# Substitutions in a nanobody against a streptococcal target

The target is Sortase and related acyltransferase, from Streptococcus.

Target sequence: MDEFASRIEKTLEKFPYLVAVEEGAFVGYAYASTYYARAAYDWTVELSVYIQQEARGKGIGTLLYNALERELTARGFKNFLACIALPNPASIALHEKRGYEQVAHFKKVGYKFDTWHDIVWLQKSLVGKQNED

Starting nanobody, numbered sequentially along the chain: QVQLQESGGGLVQAGGSLRLTCALSERIVILNSMGWFRQPPGKEREFVASLTLLIGRTHYTDSVKGRFTISRDNAENTLYLQMNSLKTEDTAVYYCAADLSGGLRSTETVDYWGQGTQVTVSS

Backbone model:
């Protein structure tokens, strides 16, 4: 148990993780995690963003992504990946507006609530580009 | 912009207790951690305690472990530092701090500072 908690803490200290707080309440969070634990992929991360249902539609996702991408870029990461379970048009629109492109569609790979669901992978790559602020 | 406002400082006898508060004024903020730093007379600002908002993990500098407790009250949107068994060495201006980068442990990682509140521990 202590070693498991230590590994989670160590992982979180390696990557940014951010909390959205609205008038004292946690209404969302965003963080990055390892895409694949081999050295060739050290500059590629998966981003995760969660917003409480009642807090959606207030621009919080944009604030979280702005802060998270800024921190990741400052740390030298070059590929940002998002894994989105379908259907989720709001999440897809958010990512596309931010310059992410769909790069994969996995059919019926998840099972929840007695149904199979697809996932899509979206990617924002900074490889071969100058830093843009 | 994140605005941090400390309160609760003052004069206290050695062995006594004091609770500092830090209020966030913005309706919506994006943060990683909040914490407390202090600046003793004639010394540089130093880390005291931090709280990682996502997982609730706390860290303390060695000289305050077992005596100080950092905590947060969601309903009040307030960070606390409970200081027990105070020593004259705890005399300092105490600053609330917050960051986006994770691991609020040195002044270089701090993104937002409060104005400070004086704590004076008399013998």
């Amino acid at each position: 148990m202590d070693e498991f908690a230590s590994r989670i803490e160590k992982t979180l200290e390696k990557f940014p993780y951010l909390v959205a707080v609205e008038e004292g309440a946690f209404v969302g969070y965003a963080y990055a995690s390892t895409y694949y634990a081999r050295a060739a992929y050290d500059w590629t991360v998966e981003l995760s963003v969660y917003i409480q249902q009642e807090a959606r539609g207030k621009g919080i996702g944009t604030l979280l992504y702005n802060a998270l991408e800024r921190e990741l870029t400052a740390r030298g990461f070059k590929n940002f990946l998002a894994c989105i379970a379908l259907p989720n048009p709001a999440s897809i629109a958010l990512h596309e507006k931010r310059g992410y492109e769909q790069v994969a569609h996995f059919k019926k790979v998840g099972y929840k609530f007695d149904t199979w669901h697809d996932i899509v992978w979206l990617q924002k790559s900074l490889v071969g580009k100058q830093n843009e602020d | 912009q994140v605005q941090l406002q400390e309160s609760g400082g003052g004069l206290v006898q050695a062995g006594g207790s004091l609770r500092l508060t830090c209020a966030l004024s913005e309706r919506i903020v994006i943060l990683n951690s909040m914490g407390w730093f202090r600046q003793p007379p004639g010394k540089e600002r130093e880390f005291v305690a931090s709280l990682t908002l996502l997982i609730g993990r706390t860290h303390y500098t060695d000289s305050v472990k077992g005596r100080f407790t950092i905590s947060r009250d969601n309903a009040e949107n307030t960070l606390y530092l409970q200081m027990n068994s105070l020593k004259t060495e705890d005399t300092a201006v105490y600053y609330c701090a917050a960051d986006l980068s994770g691991g609020l442990r040195s002044t270089e990682t701090v993104d937002y500072w409060g104005q400070g509140t004086q704590v004076t521990v008399s013998s």

All structures and outcomes are computed rather than measured, each effect coming from a comparison of predicted interfaces.

## CDR2 and CDR3 contacts

The first design puts serine in place of binder Leu53, which rests against target Phe26. In this variant, the binder's predicted hold on the target is far weaker. No reliable binding pose emerges, suggesting that a small polar residue cannot replace leucine's nonpolar surface.

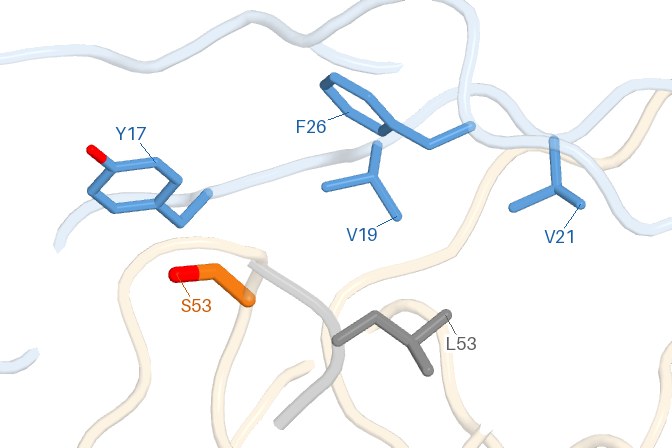
Serine in place of Leu53 near target Val19, Val21 and Phe26, with the old side chain gray, the new one orange and target residues blue. Dashes in these pictures mark polar contacts in a single prediction; a bond that most other predictions lack is treated as absent in the text.

The next has isoleucine in place of Leu100, which touches target Leu18, and threonine in place of Ser101, whose backbone hydrogen-bonds to target Arg75. Binding drops, per the model. Ile100 only grazes Leu18, while Thr101 keeps the bond and meets target Glu71. Branching near the backbone may fit poorly here, but neither substitution is isolated.

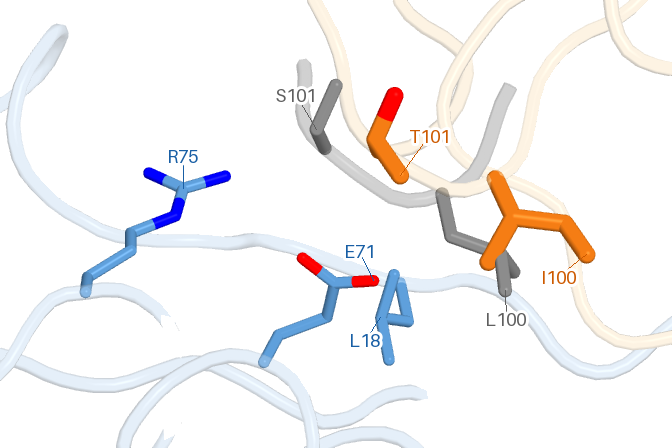
Isoleucine and threonine in place of Leu100 and Ser101, with target Leu18, Glu71 and Arg75.

With lysine installed in place of Leu53, the neighbour of target Phe26, the nanobody is expected to prove a far inferior binder. The model cannot place it with confidence. Like serine, charged lysine is probably too polar for this hydrophobic patch.

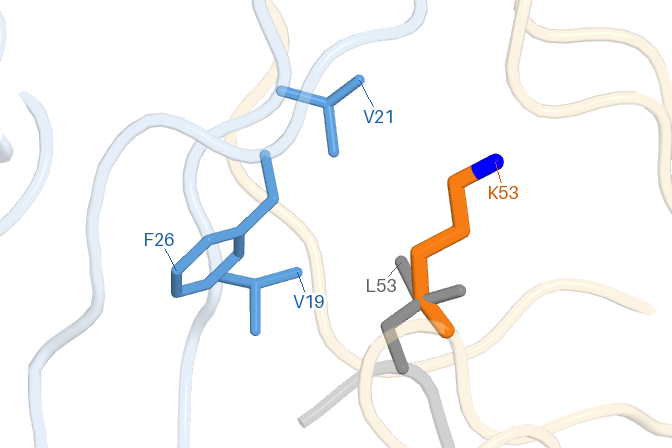
Lysine in place of Leu53, with target Val19, Val21 and Phe26.

Tyrosine goes in place of both Leu31, whose backbone pairs with target Val19, and Leu53, beside target Phe26. Predicted binding is about level with the incumbent, the best design so far, which remains the starting sequence. Tyr31 keeps the backbone bond, both rings touch target Val19 and Val21, and Tyr53 contacts Phe26 and hydrogen-bonds to its backbone. Binder Arg72 loses target Gly24 and Phe26, possibly cancelling these gains.

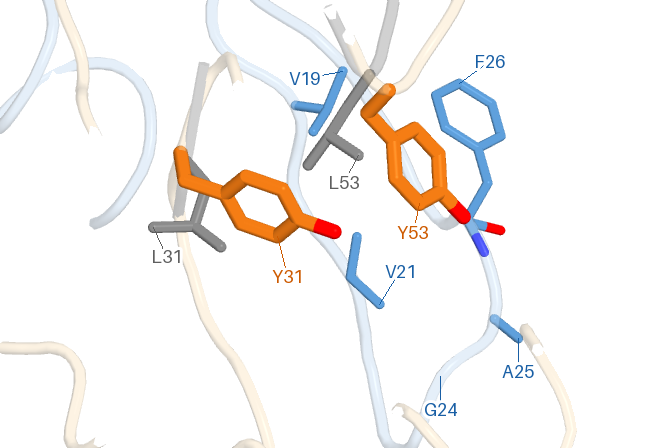
Tyrosines in place of Leu31 and Leu53, with target Val19, Val21, Gly24 and Phe26.

## The target's Tyr17 strand and flanking helices

Proline is tried in place of binder Asn32, which hydrogen-bonds to the backbone of target Tyr17. Modelled in complex, this variant is seemingly a much weaker binder, and its pose is uncertain. Proline cannot make that bond and may also distort the adjacent backbone pairing.

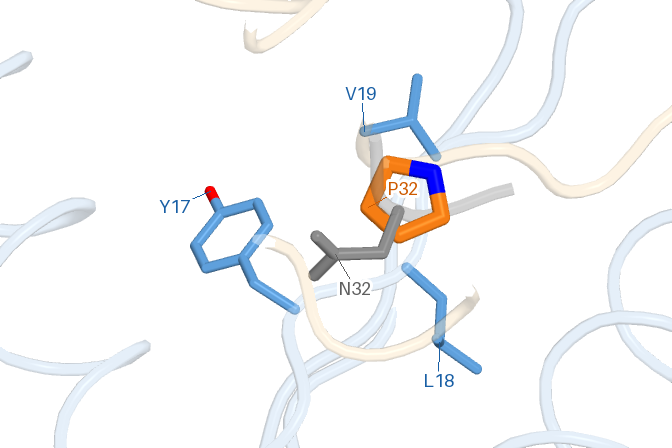
Proline in place of Asn32, with target Tyr17, Leu18 and Val19.

Another design has histidine in place of Ser101, the backbone partner of target Arg75. The binder's computed hold is weaker. His101 retains that bond and adds packing and a hydrogen bond with target Glu71, so the contacts do not explain the decline.

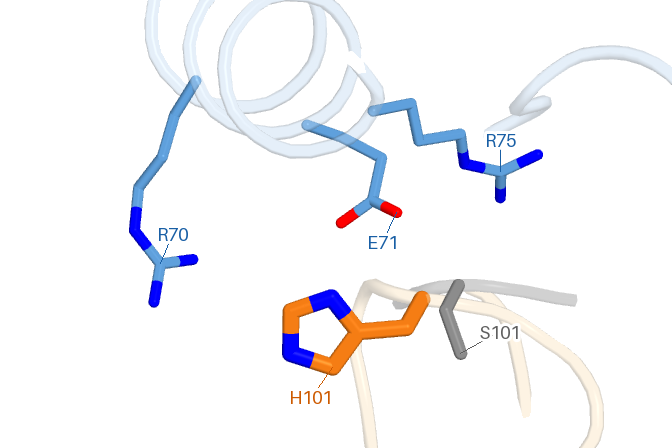
Histidine in place of Ser101, with target Arg70, Glu71 and Arg75.

Lysine is tried in place of Ile55, which lightly brushes target Leu12; binding drops sharply, per the model. Lys55 lies against target Tyr17, while binder Arg72 loses its bond to target Gly24 and binder Asn77 leaves target Glu23. A charge here may shift how the nanobody sits.

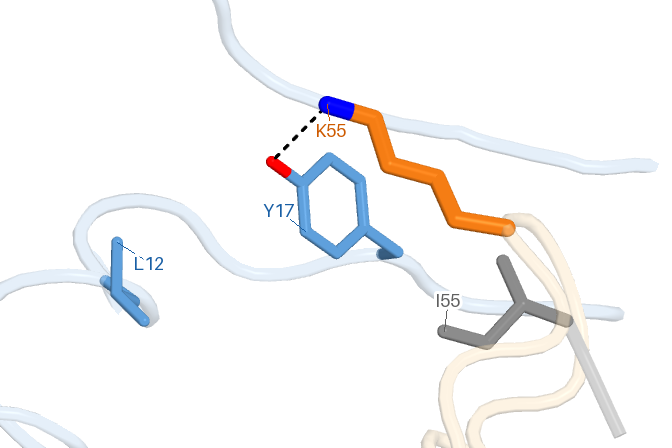
Lysine in place of Ile55, with target Leu12 and Tyr17.

With tyrosine in place of Asn32, which bonds to the target's Tyr17 backbone, the design is predicted to be an inferior binder. The ring reaches target Ile8 and Leu12 but gives up that bond. New contacts, including a bond from binder Ser101 to the same backbone, apparently fail to compensate.

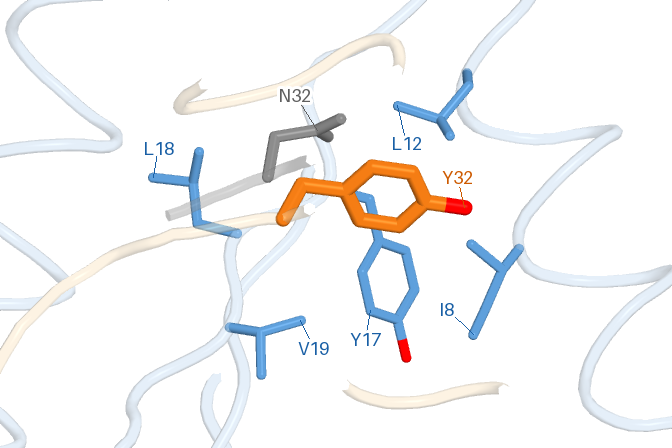
Tyrosine in place of Asn32, with target Ile8, Leu12 and Tyr17.

Next comes tyrosine in place of Ile30, which nestles among target Leu18, Ala20, Leu63 and Leu64. Computed binding is far down against the incumbent, with no dependable pose. This aliphatic pocket between strand and helix probably cannot house a large ring with a polar tip.

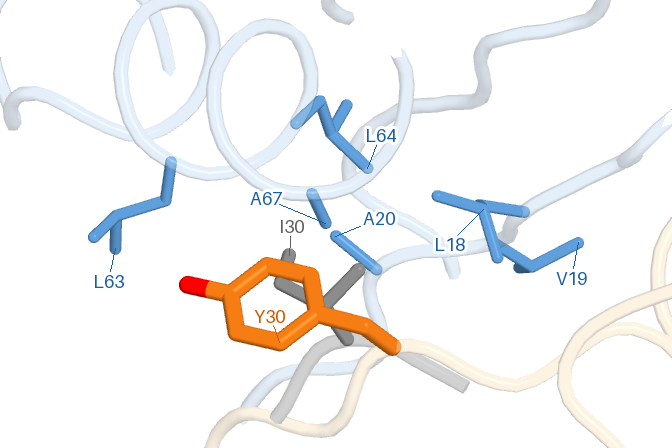
Tyrosine in place of Ile30, with target Leu18, Ala20, Leu63 and Leu64.

Histidine goes in place of Leu54, which contacts target Tyr17, Val19 and Tyr29. The modelled variant is seemingly a stronger binder and becomes the incumbent. His54 stays against Tyr17 and Val19 and hydrogen-bonds to Tyr17, while binder Ile30 gains target Ala67 and binder Leu100 gains target Glu71. A polar ring plausibly suits this tyrosine-lined surface, although binder Asp111 now lies near the like-charged Glu71.

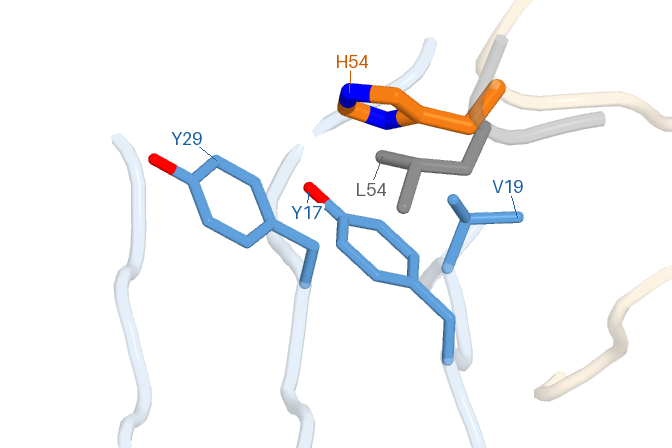
Histidine in place of Leu54, with target Tyr17, Val19 and Tyr29.

In this incumbent, binder Ile55 lies along target Ala5, Ile8 and Glu9, and binder Arg57 forms a salt bridge with Glu9. With leucine in place of Ile55 and asparagine in place of Arg57, the predicted hold is much weaker. Neither new residue keeps a consistent target contact. Losing both packing and charge pairing on this helix is the likely cause, though each substitution's share is unknown.

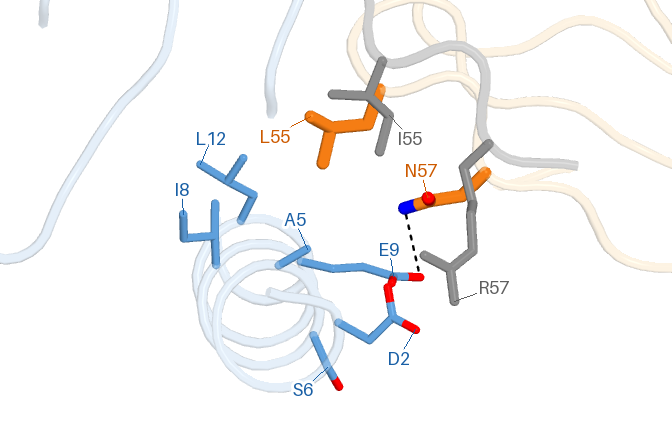
Leucine and asparagine in place of Ile55 and Arg57, with target Ala5, Ile8 and Glu9.

## The interface rim and CDR1

Arginine is tried in place of binder Gly103, which has no persistent contact with the target. Binding rises, per the model, and the substitution is carried forward. Arg103 makes no lasting contact either, although binder His54 gains target Phe26. The effect may be indirect; the contacts do not establish a cause.

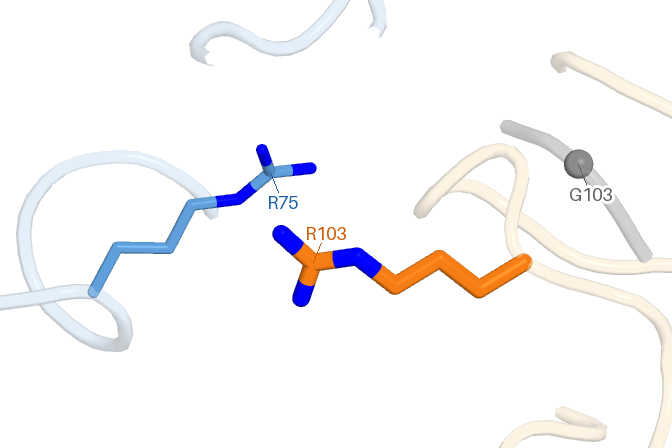
Arginine in place of Gly103, with target Arg75.

Binder Arg27 forms a salt bridge with target Glu22, touches target Glu23 and pairs with its backbone, and sits near the like charge of target Lys58. With lysine in its place, the design is expected to be a roughly equivalent binder, and the incumbent stands. Lys27 keeps only the Glu23 contacts, so relief from repulsion may balance the lost salt bridge.

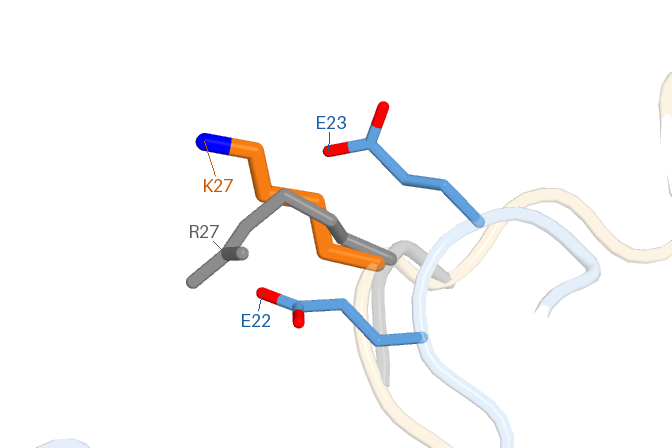
Lysine in place of Arg27, with target Glu22 and Glu23.

The following design combines lysine in place of Arg27, beside target Glu22 and Glu23, with isoleucine in place of Thr52, which has no regular target partner. Predicted binding is up against the incumbent, and both substitutions are kept. Lys27 behaves as before, and Ile52 just reaches target Leu12. Since lysine alone is neutral, isoleucine probably supplies the gain, though so light a contact hardly explains it.

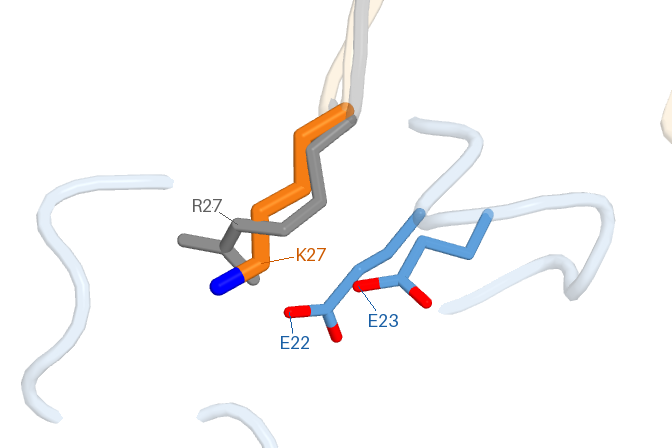
Lysine in place of Arg27 in the paired design, with target Glu22 and Glu23.

Valine goes in place of Ile28, which touches target Glu22, Ile60 and Leu63. The modelled variant seems no different as a binder and is not adopted. Val28 loses only Ile60, suggesting that this contact contributes little.

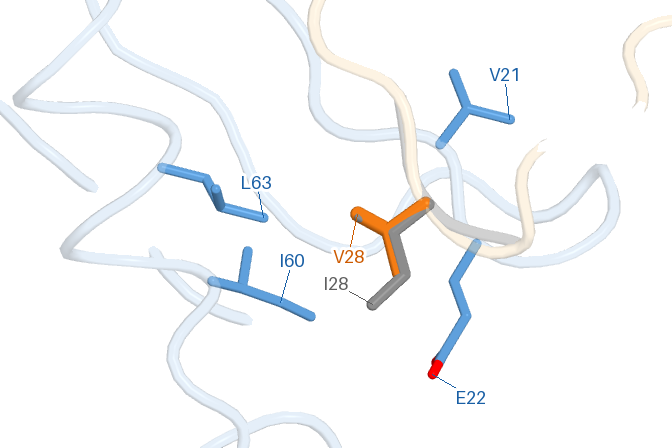
Valine in place of Ile28, with target Glu22, Ile60 and Leu63.

Glycine is tried in place of Asn32, which now touches target Leu12 as well as bonding to the target's Tyr17 backbone. The binder's predicted hold is weaker. Gly32 only skims target Tyr17 and Leu18, and binder His54 loses its Tyr17 hydrogen bond and its contact with target Phe26. As with proline and tyrosine, losing asparagine's hydrogen bond probably matters.

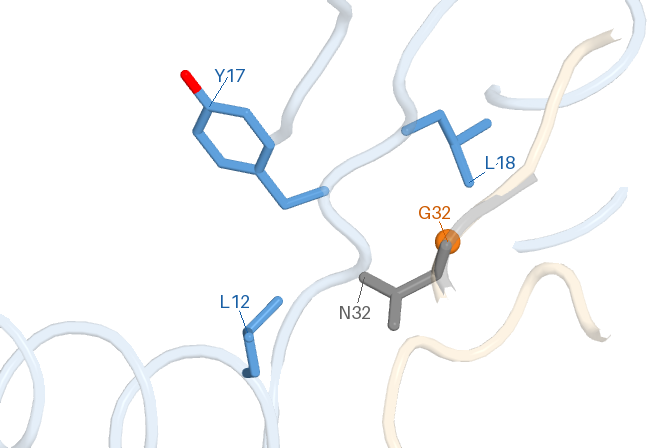
Glycine in place of Asn32, with target Leu12, Tyr17 and Leu18.

## The whole interface

The best design carries Lys27, Ile52, His54 and Arg103. Its interface is modelled with confidence, and it is predicted to bind far better than the starting nanobody.

Final sequence: QVQLQESGGGLVQAGGSLRLTCALSEKIVILNSMGWFRQPPGKEREFVASLILHIGRTHYTDSVKGRFTISRDNAENTLYLQMNSLKTEDTAVYYCAADLSGRLRSTETVDYWGQGTQVTVSS

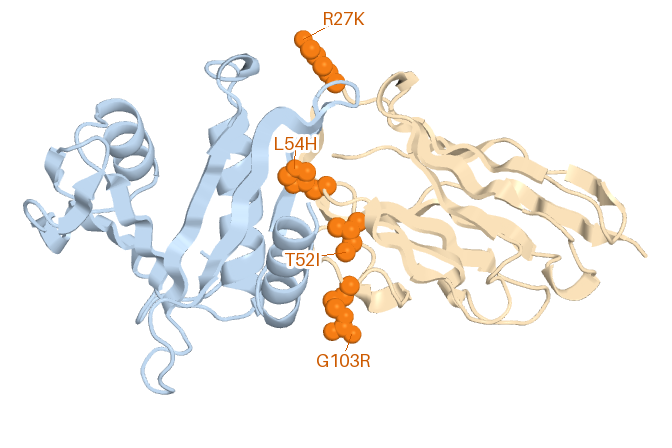
The final complex, with the target pale blue, the binder pale orange and side chains that differ from the start as orange spheres.

The predictions favor a binder whose CDR1 backbone, at positions 27, 29 and 31, pairs with target Glu23, Val21 and Val19. Alongside it, they favor aliphatic Ile30 in the hydrophobic pocket and Asn32 bonded to the target's Tyr17 backbone. In CDR2 they favor a sizeable, largely nonpolar residue at 53 against target Phe26, histidine at 54 against target Tyr17, and Ile55 with Arg57 for packing and charge pairing on the target's first helix. Binder Arg103 and probably Ile52 help for less clear reasons, while position 27 accepts lysine or arginine and 28 accepts isoleucine or valine.

On the binder, the predictions argue against serine or lysine at 53, lysine at 55, tyrosine at 30, and proline, tyrosine or glycine at 32. They also disfavor histidine at 101 and the pairs Ile100 with Thr101 and Leu55 with Asn57. Added contacts alone do not ensure better predicted binding to this target.